Student: How does a nanobody grip a site that mixes greasy side chains, charged ones and the exposed backbone of a strand? That is the problem posed by small ribosomal subunit protein bS16.

The target sequence is: MVVIRLSRRGAKNRPFYGVMVADHRMPRDGRFIEQVGYYDPRAEKAPISLKMDRIEHWQKLGAKPSDTVGNLIKRFRAIQPAA

The starting nanobody is: EVQLVESGGGVVQPGGSLRLSCAASGFSISNGIMYWYRQAAGIERELIASISGYGFTDYVDSVKGRFTISRDNSENTMYLQMNSLRAEDTGLYYCAKMLQYDGFYYLYGNGVDLVWGQGTLVTVSS

The two are predicted to dock like this:
Amino acid sequence: MVVIRLSRRGAKNRPFYGVMVADHRMPRDGRFIEQVGYYDPRAEKAPISLKMDRIEHWQKLGAKPSDTVGNLIKRFRAIQPAA
Amino acid sequence: EVQLVESGGGVVQPGGSLRLSCAASGFSISNGIMYWYRQAAGIERELIASISGYGFTDYVDSVKGRFTISRDNSENTMYLQMNSLRAEDTGLYYCAKMLQYDGFYYLYGNGVDLVWGQGTLVTVSS
């Protein structure tokens, strides 16, 4: 089963997450098919960035987002305008 | 240059129907997420519907079952079919396109970057 999930990425003491398309049988932080976004909780301007077209491509093929990734996707679809 | 031009607004009676169009230029409507907003006098613009590049749609509760968002990729145009119109649907209707940078859409603290059309007026009056 193909999933879309967060994978811990980062070095030293700076947490940083990739949004990854992967086979669910693979270790969370192991091999993946495609990186489709970033979550950087320390970023000042834009902590979340997503390749929404790639995410939706994989969803159409049956990929299942994790609960956390699903909430990120919903935020982009249920839009509040930027100032 | 990215441009959005709305059309199809007009005056209708309650219970009537209108179809709004949003013609896009400078980008392909088949990519990314697009929206319809409306603005009644004295109120901030409100989101009413969205459609993604792969056809995922969403609606606010007040228009569910009455409005249908769609797109025609060959015409590079998004549509809003509005049925069972009510007086509270009166307002200026805008289409909007979420901007992307290098294939990424960015979520800022107050939302995302949008390109807006100029609006088309819908008046529902008895």
């Amino acid at each position: 089963m193909v999933v879309i999930r967060l994978s811990r990425r980062g070095a030293k003491n700076r947490p940083f997450y990739g949004v990854m398309v992967a086979d669910h049988r693979m270790p969370r932080d192991g091999r993946f098919i495609e990186q489709v976004g970033y979550y950087d909780p320390r970023a000042e301007k834009a902590p979340i960035s997503l390749k929404m077209d790639r995410i939706e491509h994989w969803q159409k093929l049956g990929a299942k987002p994790s609960d956390t990734v699903g909430n990120l996707i919903k935020r982009f679809r249920a839009i509040q305008p930027a100032a | 240059e990215v441009q959005l031009v709305e059309s199809g607004g007009g005056v209708v009676q309650p219970g009537g129907s209108l179809r709004l169009s949003c013609a896009a230029s400078g980008f392909s409507i088949s990519n990314g997420i697009m929206y319809w907003y409306r603005q009644a006098a004295g109120i901030e613009r409100e989101l009413i519907a969205s459609i993604s590049g792969y056809g995922f749609t969403d609606y606010v509760d007040s228009v569910k079952g009455r409005f249908t968002i769609s797109r025609d990729n060959s015409e590079n145009t998004m549509y809003l079919q509005m049925n069972s119109l009510r007086a509270e649907d009166t307002g200026l209707y805008y289409c909007a396109k979420m901007l992307q940078y290098d294939g990424f859409y960015y979520l800022y603290g107050n939302g995302v970057d949008l390109v807006w059309g100029q609006g088309t007026l819908v008046t529902v009056s008895s």

Tutor: Every structure and binding outcome here comes from computational prediction, not measurement. Residues are numbered sequentially along each chain, without an antibody scheme. Each mutant is compared with its parent, the best design so far.

Student: Gly111, in the binder's CDR3 loop, grazes target Gln80, Pro81 and Ala82. How does G111R change affinity?

Tutor: It probably lowers it. The mutant has no reliable modelled pose. Arginine may be too bulky beside the target's tail, or the loop may need glycine's flexibility.

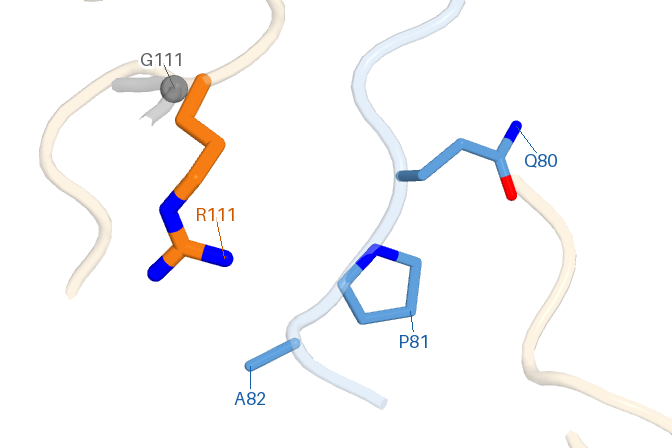
G111R near target Gln80, Pro81 and Ala82, with the old residue gray, the new one orange and target residues blue. Here and below, any dashes link polar atoms that lie close in one sampled model; some don't hold up in repeat predictions, and the text doesn't count them.

Student: CDR3's Tyr106 rests against target Ala46 and Ser49. How does Y106A look for binding?

Tutor: Poor; predicted binding deteriorates. No dependable pose emerges, but a methyl group presumably cannot replace the ring's packing.

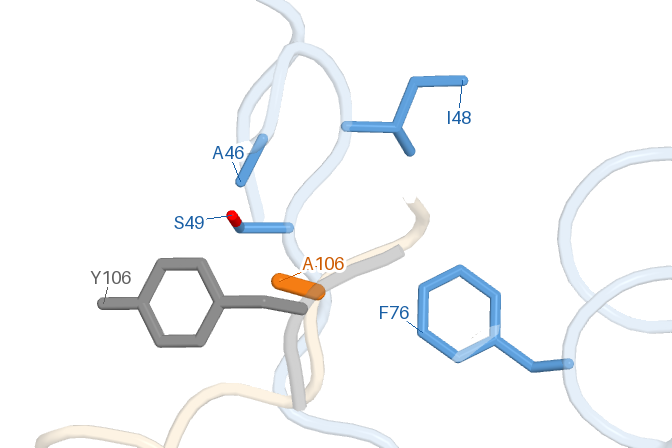
Y106A with target Ala46, Ile48, Ser49 and Phe76.

Student: With histidine replacing that same tyrosine, does Y106H still hold onto the target as well?

Tutor: Yes, and it is predicted to hold better, so it becomes the parent. His106 keeps the contact with target Ala46 and hydrogen-bonds to Ser49, although binder Leu107 loses contact with target Arg75. A compact polar ring seems to suit the serine's hydroxyl.

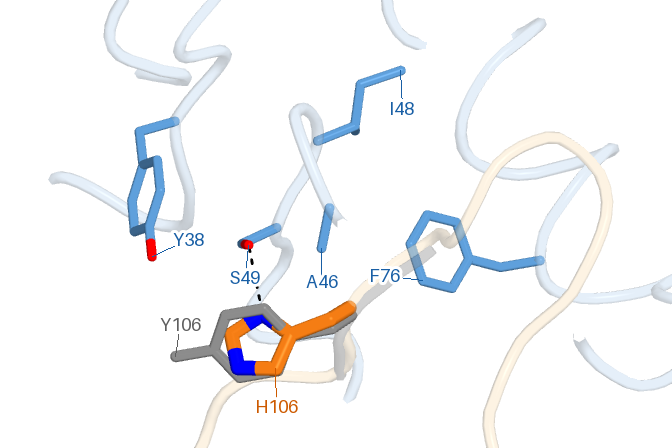
Y106H with target Tyr38, Ala46, Ile48, Ser49 and Phe76.

Student: Met98 in CDR3 lies against target Phe76. Is it true that M98F would leave binding unaffected?

Tutor: No, predicted binding rises sharply, and the substitution is kept. Phe98 reaches both Phe76 and Ile79 on the target, and its rigid ring probably fills this hydrophobic patch better. Binder Val112 loses target Phe76, while binder Glu44 and Phe56 gain contacts with target Ala83 and Lys60, respectively.

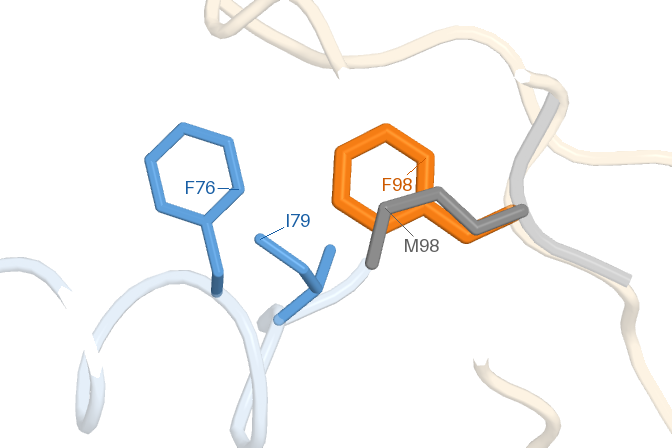
M98F beside target Phe76 and Ile79.

Student: In this parent, His106 hydrogen-bonds to target Ser49. How does H106R change affinity?

Tutor: It probably lowers it greatly. Arg106 touches target Ala46 but lacks the bond to Ser49, and binder Tyr35 loses its hold on target Phe76, Arg77 and Ile79. The long side chain may unsettle the wider interface.

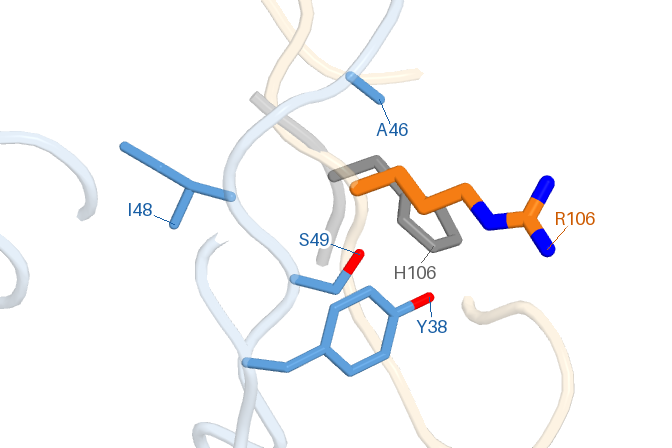
H106R with target Tyr38, Ala46, Ile48 and Ser49.

Student: CDR3's Tyr105 pairs its backbone with that of target Leu50 and nestles against Met52 and Phe76. How does Y105L look?

Tutor: Very poor; computed binding falls steeply. Leucine retains all those contacts, and only binder Glu44's contact with target Ala83 disappears, so the contacts hardly explain the drop. Perhaps the broad aromatic face matters.

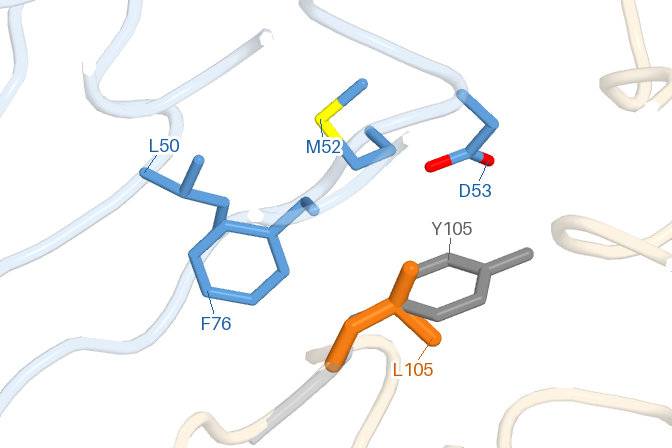
Y105L with target Leu50, Met52, Asp53 and Phe76.

Student: Asp102 in CDR3 just brushes target Lys51. Does the D102E mutant hold on as well as the parent?

Tutor: No, it is expected to hold far less well, and it cannot be placed with confidence. The charge is unchanged and the original contact is slight, so I suspect the shorter aspartate supports the loop's shape.

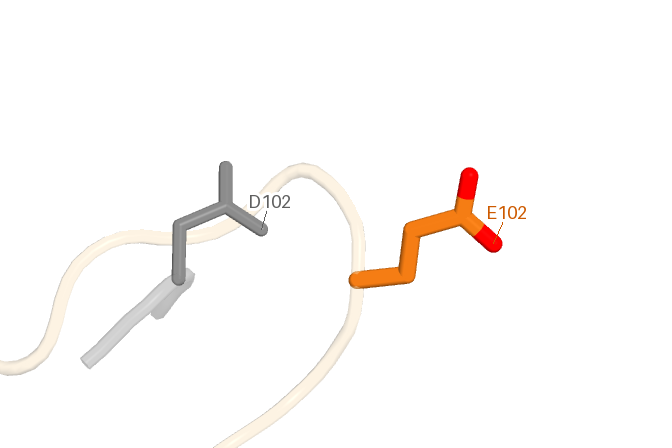
D102E laid onto the parent's pose, with no target residue close enough to draw.

Student: Next door, Gly103 skims target Leu50, Lys51 and Met52. Would G103E leave binding unaffected?

Tutor: No, predicted binding drops heavily, leaving no trustworthy pose. Glycine can adopt backbone angles that other residues resist, and this loop may depend on them.

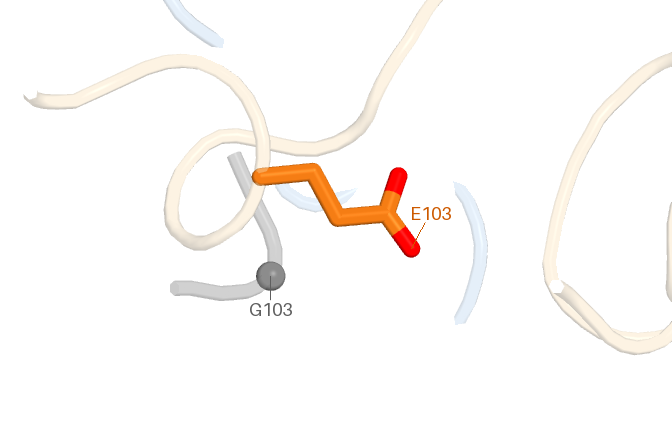
G103E superimposed on the parent's pose, with no target residue near enough to show.

Student: Tyr54 in CDR2 lies along target Asp53, Glu56, His57 and Lys60, with its backbone hydrogen-bonded to Glu56. What does Y54N do to affinity?

Tutor: It probably leaves it about the same, so the parent stays. Asn54 loses target His57 but keeps Glu56 and Lys60. It also hydrogen-bonds to the backbone of target Asp53 and, through its own backbone, to Lys60. These polar contacts may offset the lost packing.

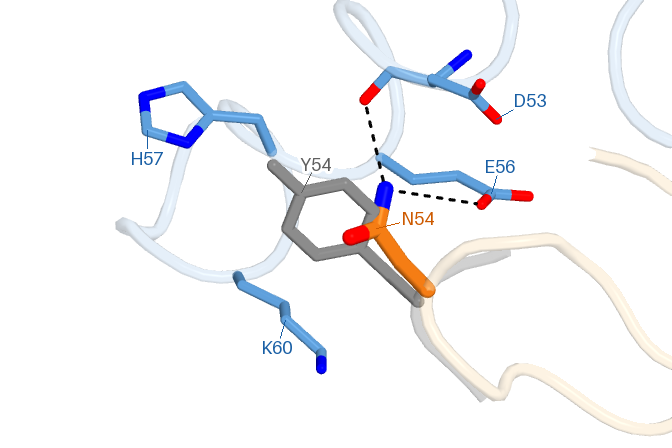
Y54N with target Asp53, Glu56, His57 and Lys60.

Student: CDR1's Gly32 makes only glancing contact with target Asp53. How does G32Y look for binding?

Tutor: Very poor in the predictions, with no convincing pose. There may be too little room for a ring where there was only a hydrogen.

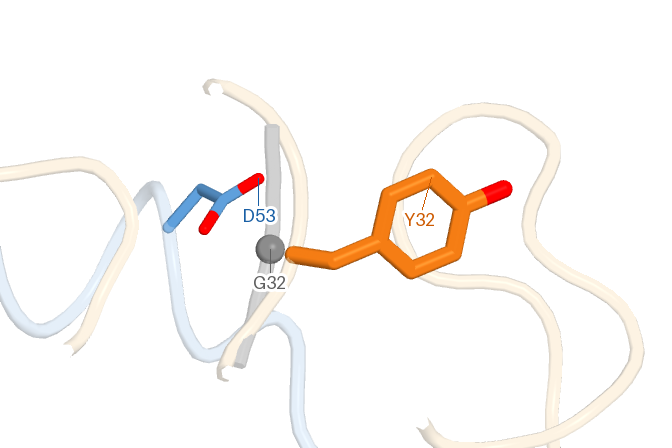
G32Y laid onto the parent's pose beside target Asp53.

Student: Back at binder His106, the partner of target Ser49, does H106V hold on as well?

Tutor: No, its modelled grip is far weaker. Val106 merely grazes target Pro47, Ile48, Ser49 and Phe76, while binder Tyr108 shifts from target Ala46 to Pro47. Valine's side chain cannot hydrogen-bond, and its short, branched shape probably fits poorly.

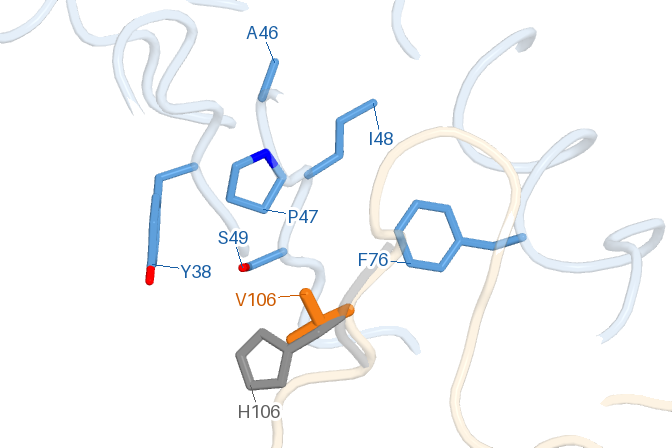
H106V with target Tyr38, Ala46, Pro47, Ile48, Ser49 and Phe76.

Student: Binder Gly103 lightly touches target Lys51 and its neighbours. Is it true that G103D would make no difference?

Tutor: No, computed binding falls sharply, and the pose is uncertain. Both acids fare badly despite the nearby lysine, which fits a need for glycine, though an unwelcome negative charge could also explain it.

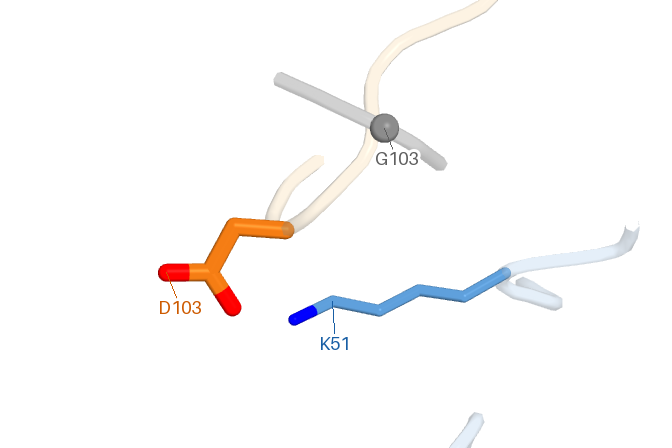
G103D laid onto the parent's pose near target Lys51.

Student: Binder Tyr54 covers the target helix from Asp53 to Lys60. How does Y54W change affinity?

Tutor: It probably leaves it essentially unchanged, and tyrosine stays. Trp54 covers the same residues, gaining a hydrogen bond to target Asp53's backbone and losing the one to Glu56. Since asparagine also serves, this position seems tolerant of size.

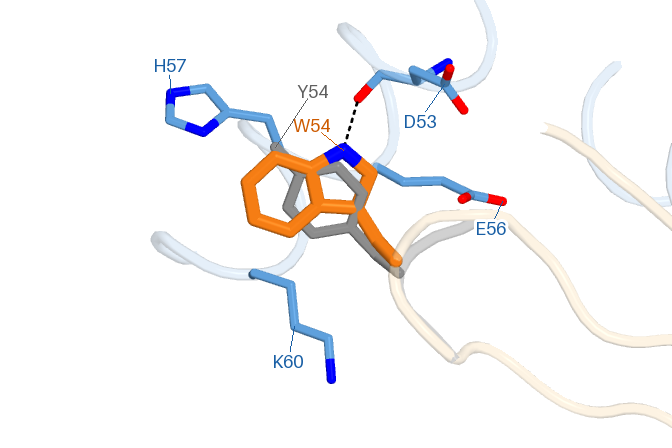
Y54W with target Asp53, Glu56, His57 and Lys60.

Student: Tyr35 in CDR1 hydrogen-bonds to the backbone of target Phe76 and leans on Arg77 and Ile79. How does Y35W look?

Tutor: Very poor; predicted binding deteriorates badly, with no reliable pose. Tryptophan lacks the hydroxyl and is larger, so it may both break the bond and crowd the site.

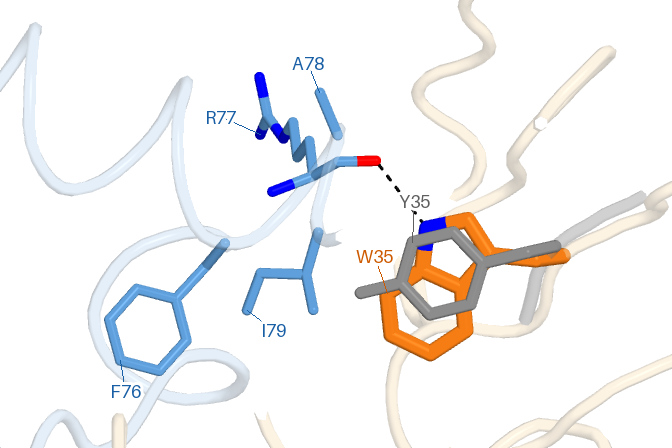
Y35W with target Phe76, Arg77, Ala78 and Ile79.

Student: CDR2's Ser50 hydrogen-bonds to the backbone of target Arg77. Does S50E hold on as well as the parent?

Tutor: No, it is predicted to hold far less well. Glu50 touches target Arg77, but loses the hydrogen bond and forms no salt bridge. Binder Tyr35 and Tyr37 also lose their bonds to the target backbone, although binder Gly53 gains one to target Glu56. The longer, charged side chain likely disrupts a close-fitting network.

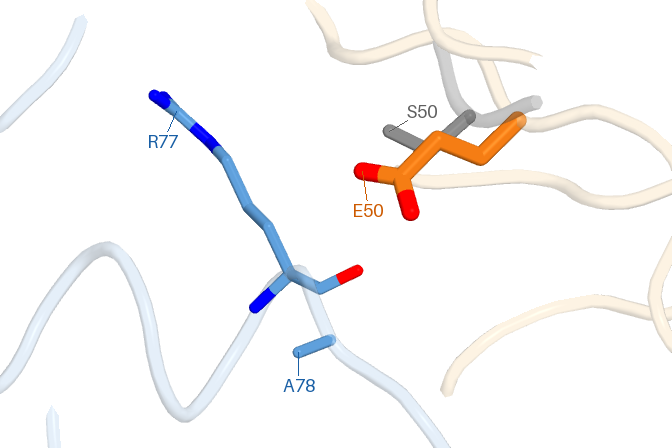
S50E beside target Arg77 and Ala78.

Student: Gln100 in CDR3 scarcely reaches target Asp53. Would Q100K leave binding unaffected?

Tutor: No, predicted binding rises, and this mutant becomes the parent. Lys100 forms a salt bridge with target Asp53. Turning a marginal neutral contact into a charge pair probably accounts for the gain.

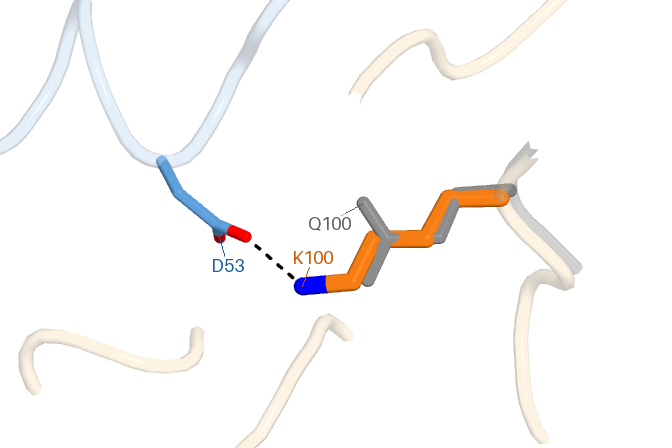
Q100K beside target Asp53.

Student: The new parent's His106 still bonds to target Ser49. How does H106R change affinity in this setting?

Tutor: It probably lowers it. This time Arg106 hydrogen-bonds to target Ser49 and lies against it and Ala46, while binder Phe56 gains target Gln59. Those contacts don't explain the loss, but they suggest that the bond alone is insufficient and that histidine's shape or weaker charge matters too.

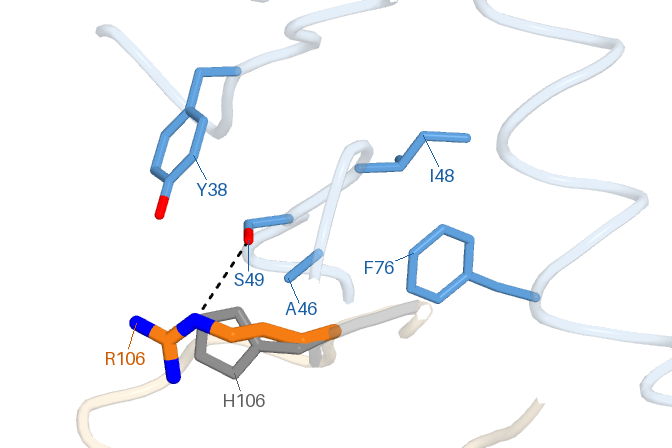
H106R with target Tyr38, Ala46, Ile48, Ser49 and Phe76.

Student: CDR3's Leu114 just brushes target Ile79. How does L114F look for binding?

Tutor: Very poor; modelled binding is much weaker. Phe114 meets target Pro81, and binder Gly109 gains a backbone hydrogen bond to target Arg75. However, binder Tyr35 loses target Phe76 and Ile79, and binder Glu44 loses target Ala83. The ring may push the target's tail out of place.

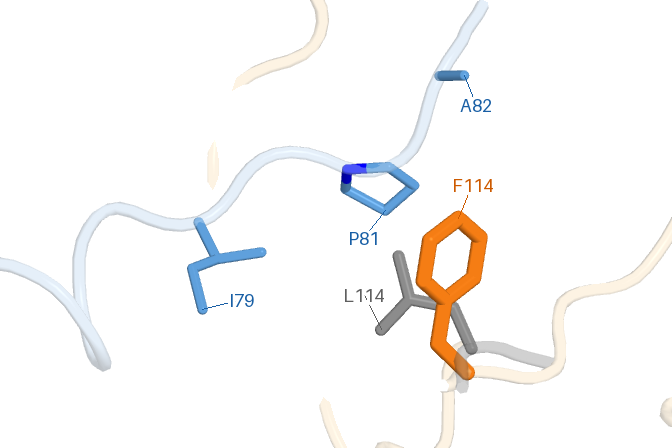
L114F with target Ile79, Pro81 and Ala82.

Student: Which design ranks best overall?

Tutor: The one carrying Y106H, M98F and Q100K. It is predicted to bind far better than the start, with a confidently modelled interface.

Its sequence is: EVQLVESGGGVVQPGGSLRLSCAASGFSISNGIMYWYRQAAGIERELIASISGYGFTDYVDSVKGRFTISRDNSENTMYLQMNSLRAEDTGLYYCAKFLKYDGFYHLYGNGVDLVWGQGTLVTVSS

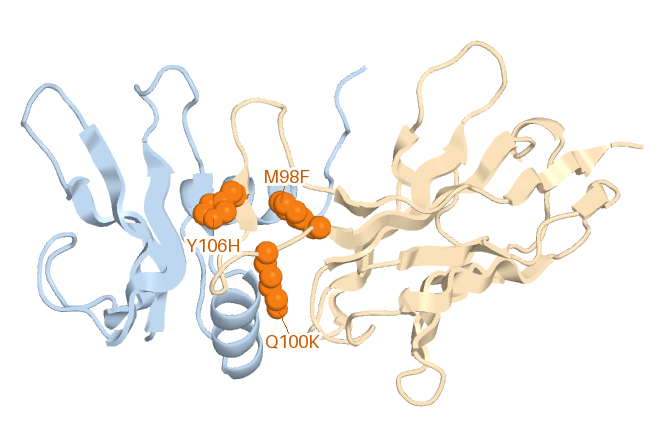
The whole final complex, with the target pale blue, the binder pale orange and the side chains changed by M98F, Q100K and Y106H as orange spheres.

Student: So what does this target want from a binder?

Tutor: The predictions favor aromatic packing around target Phe76, supplied by binder Phe98 and Tyr105, which also reach target Ile79 and Met52, respectively. Alongside, the backbones of binder Tyr105 and Leu107 pair with the target strand at Leu50 and Ile48. The favored polar partners are a compact histidine at binder position 106 for target Ser49, a lysine at 100 for target Asp53, and the hydroxyls of binder Tyr35 and Ser50 for the target backbone at Phe76 and Arg77. Binder position 54 accepts either a large ring or a small amide.

On the binder, the predictions argue against putting bulk or charge in place of Gly32, Gly103 or Gly111, lengthening Asp102, enlarging Tyr35, Ser50 or Leu114, or giving up the rings at 105 and 106. Even a residue that hardly meets the target may be holding the rest of the interface in shape.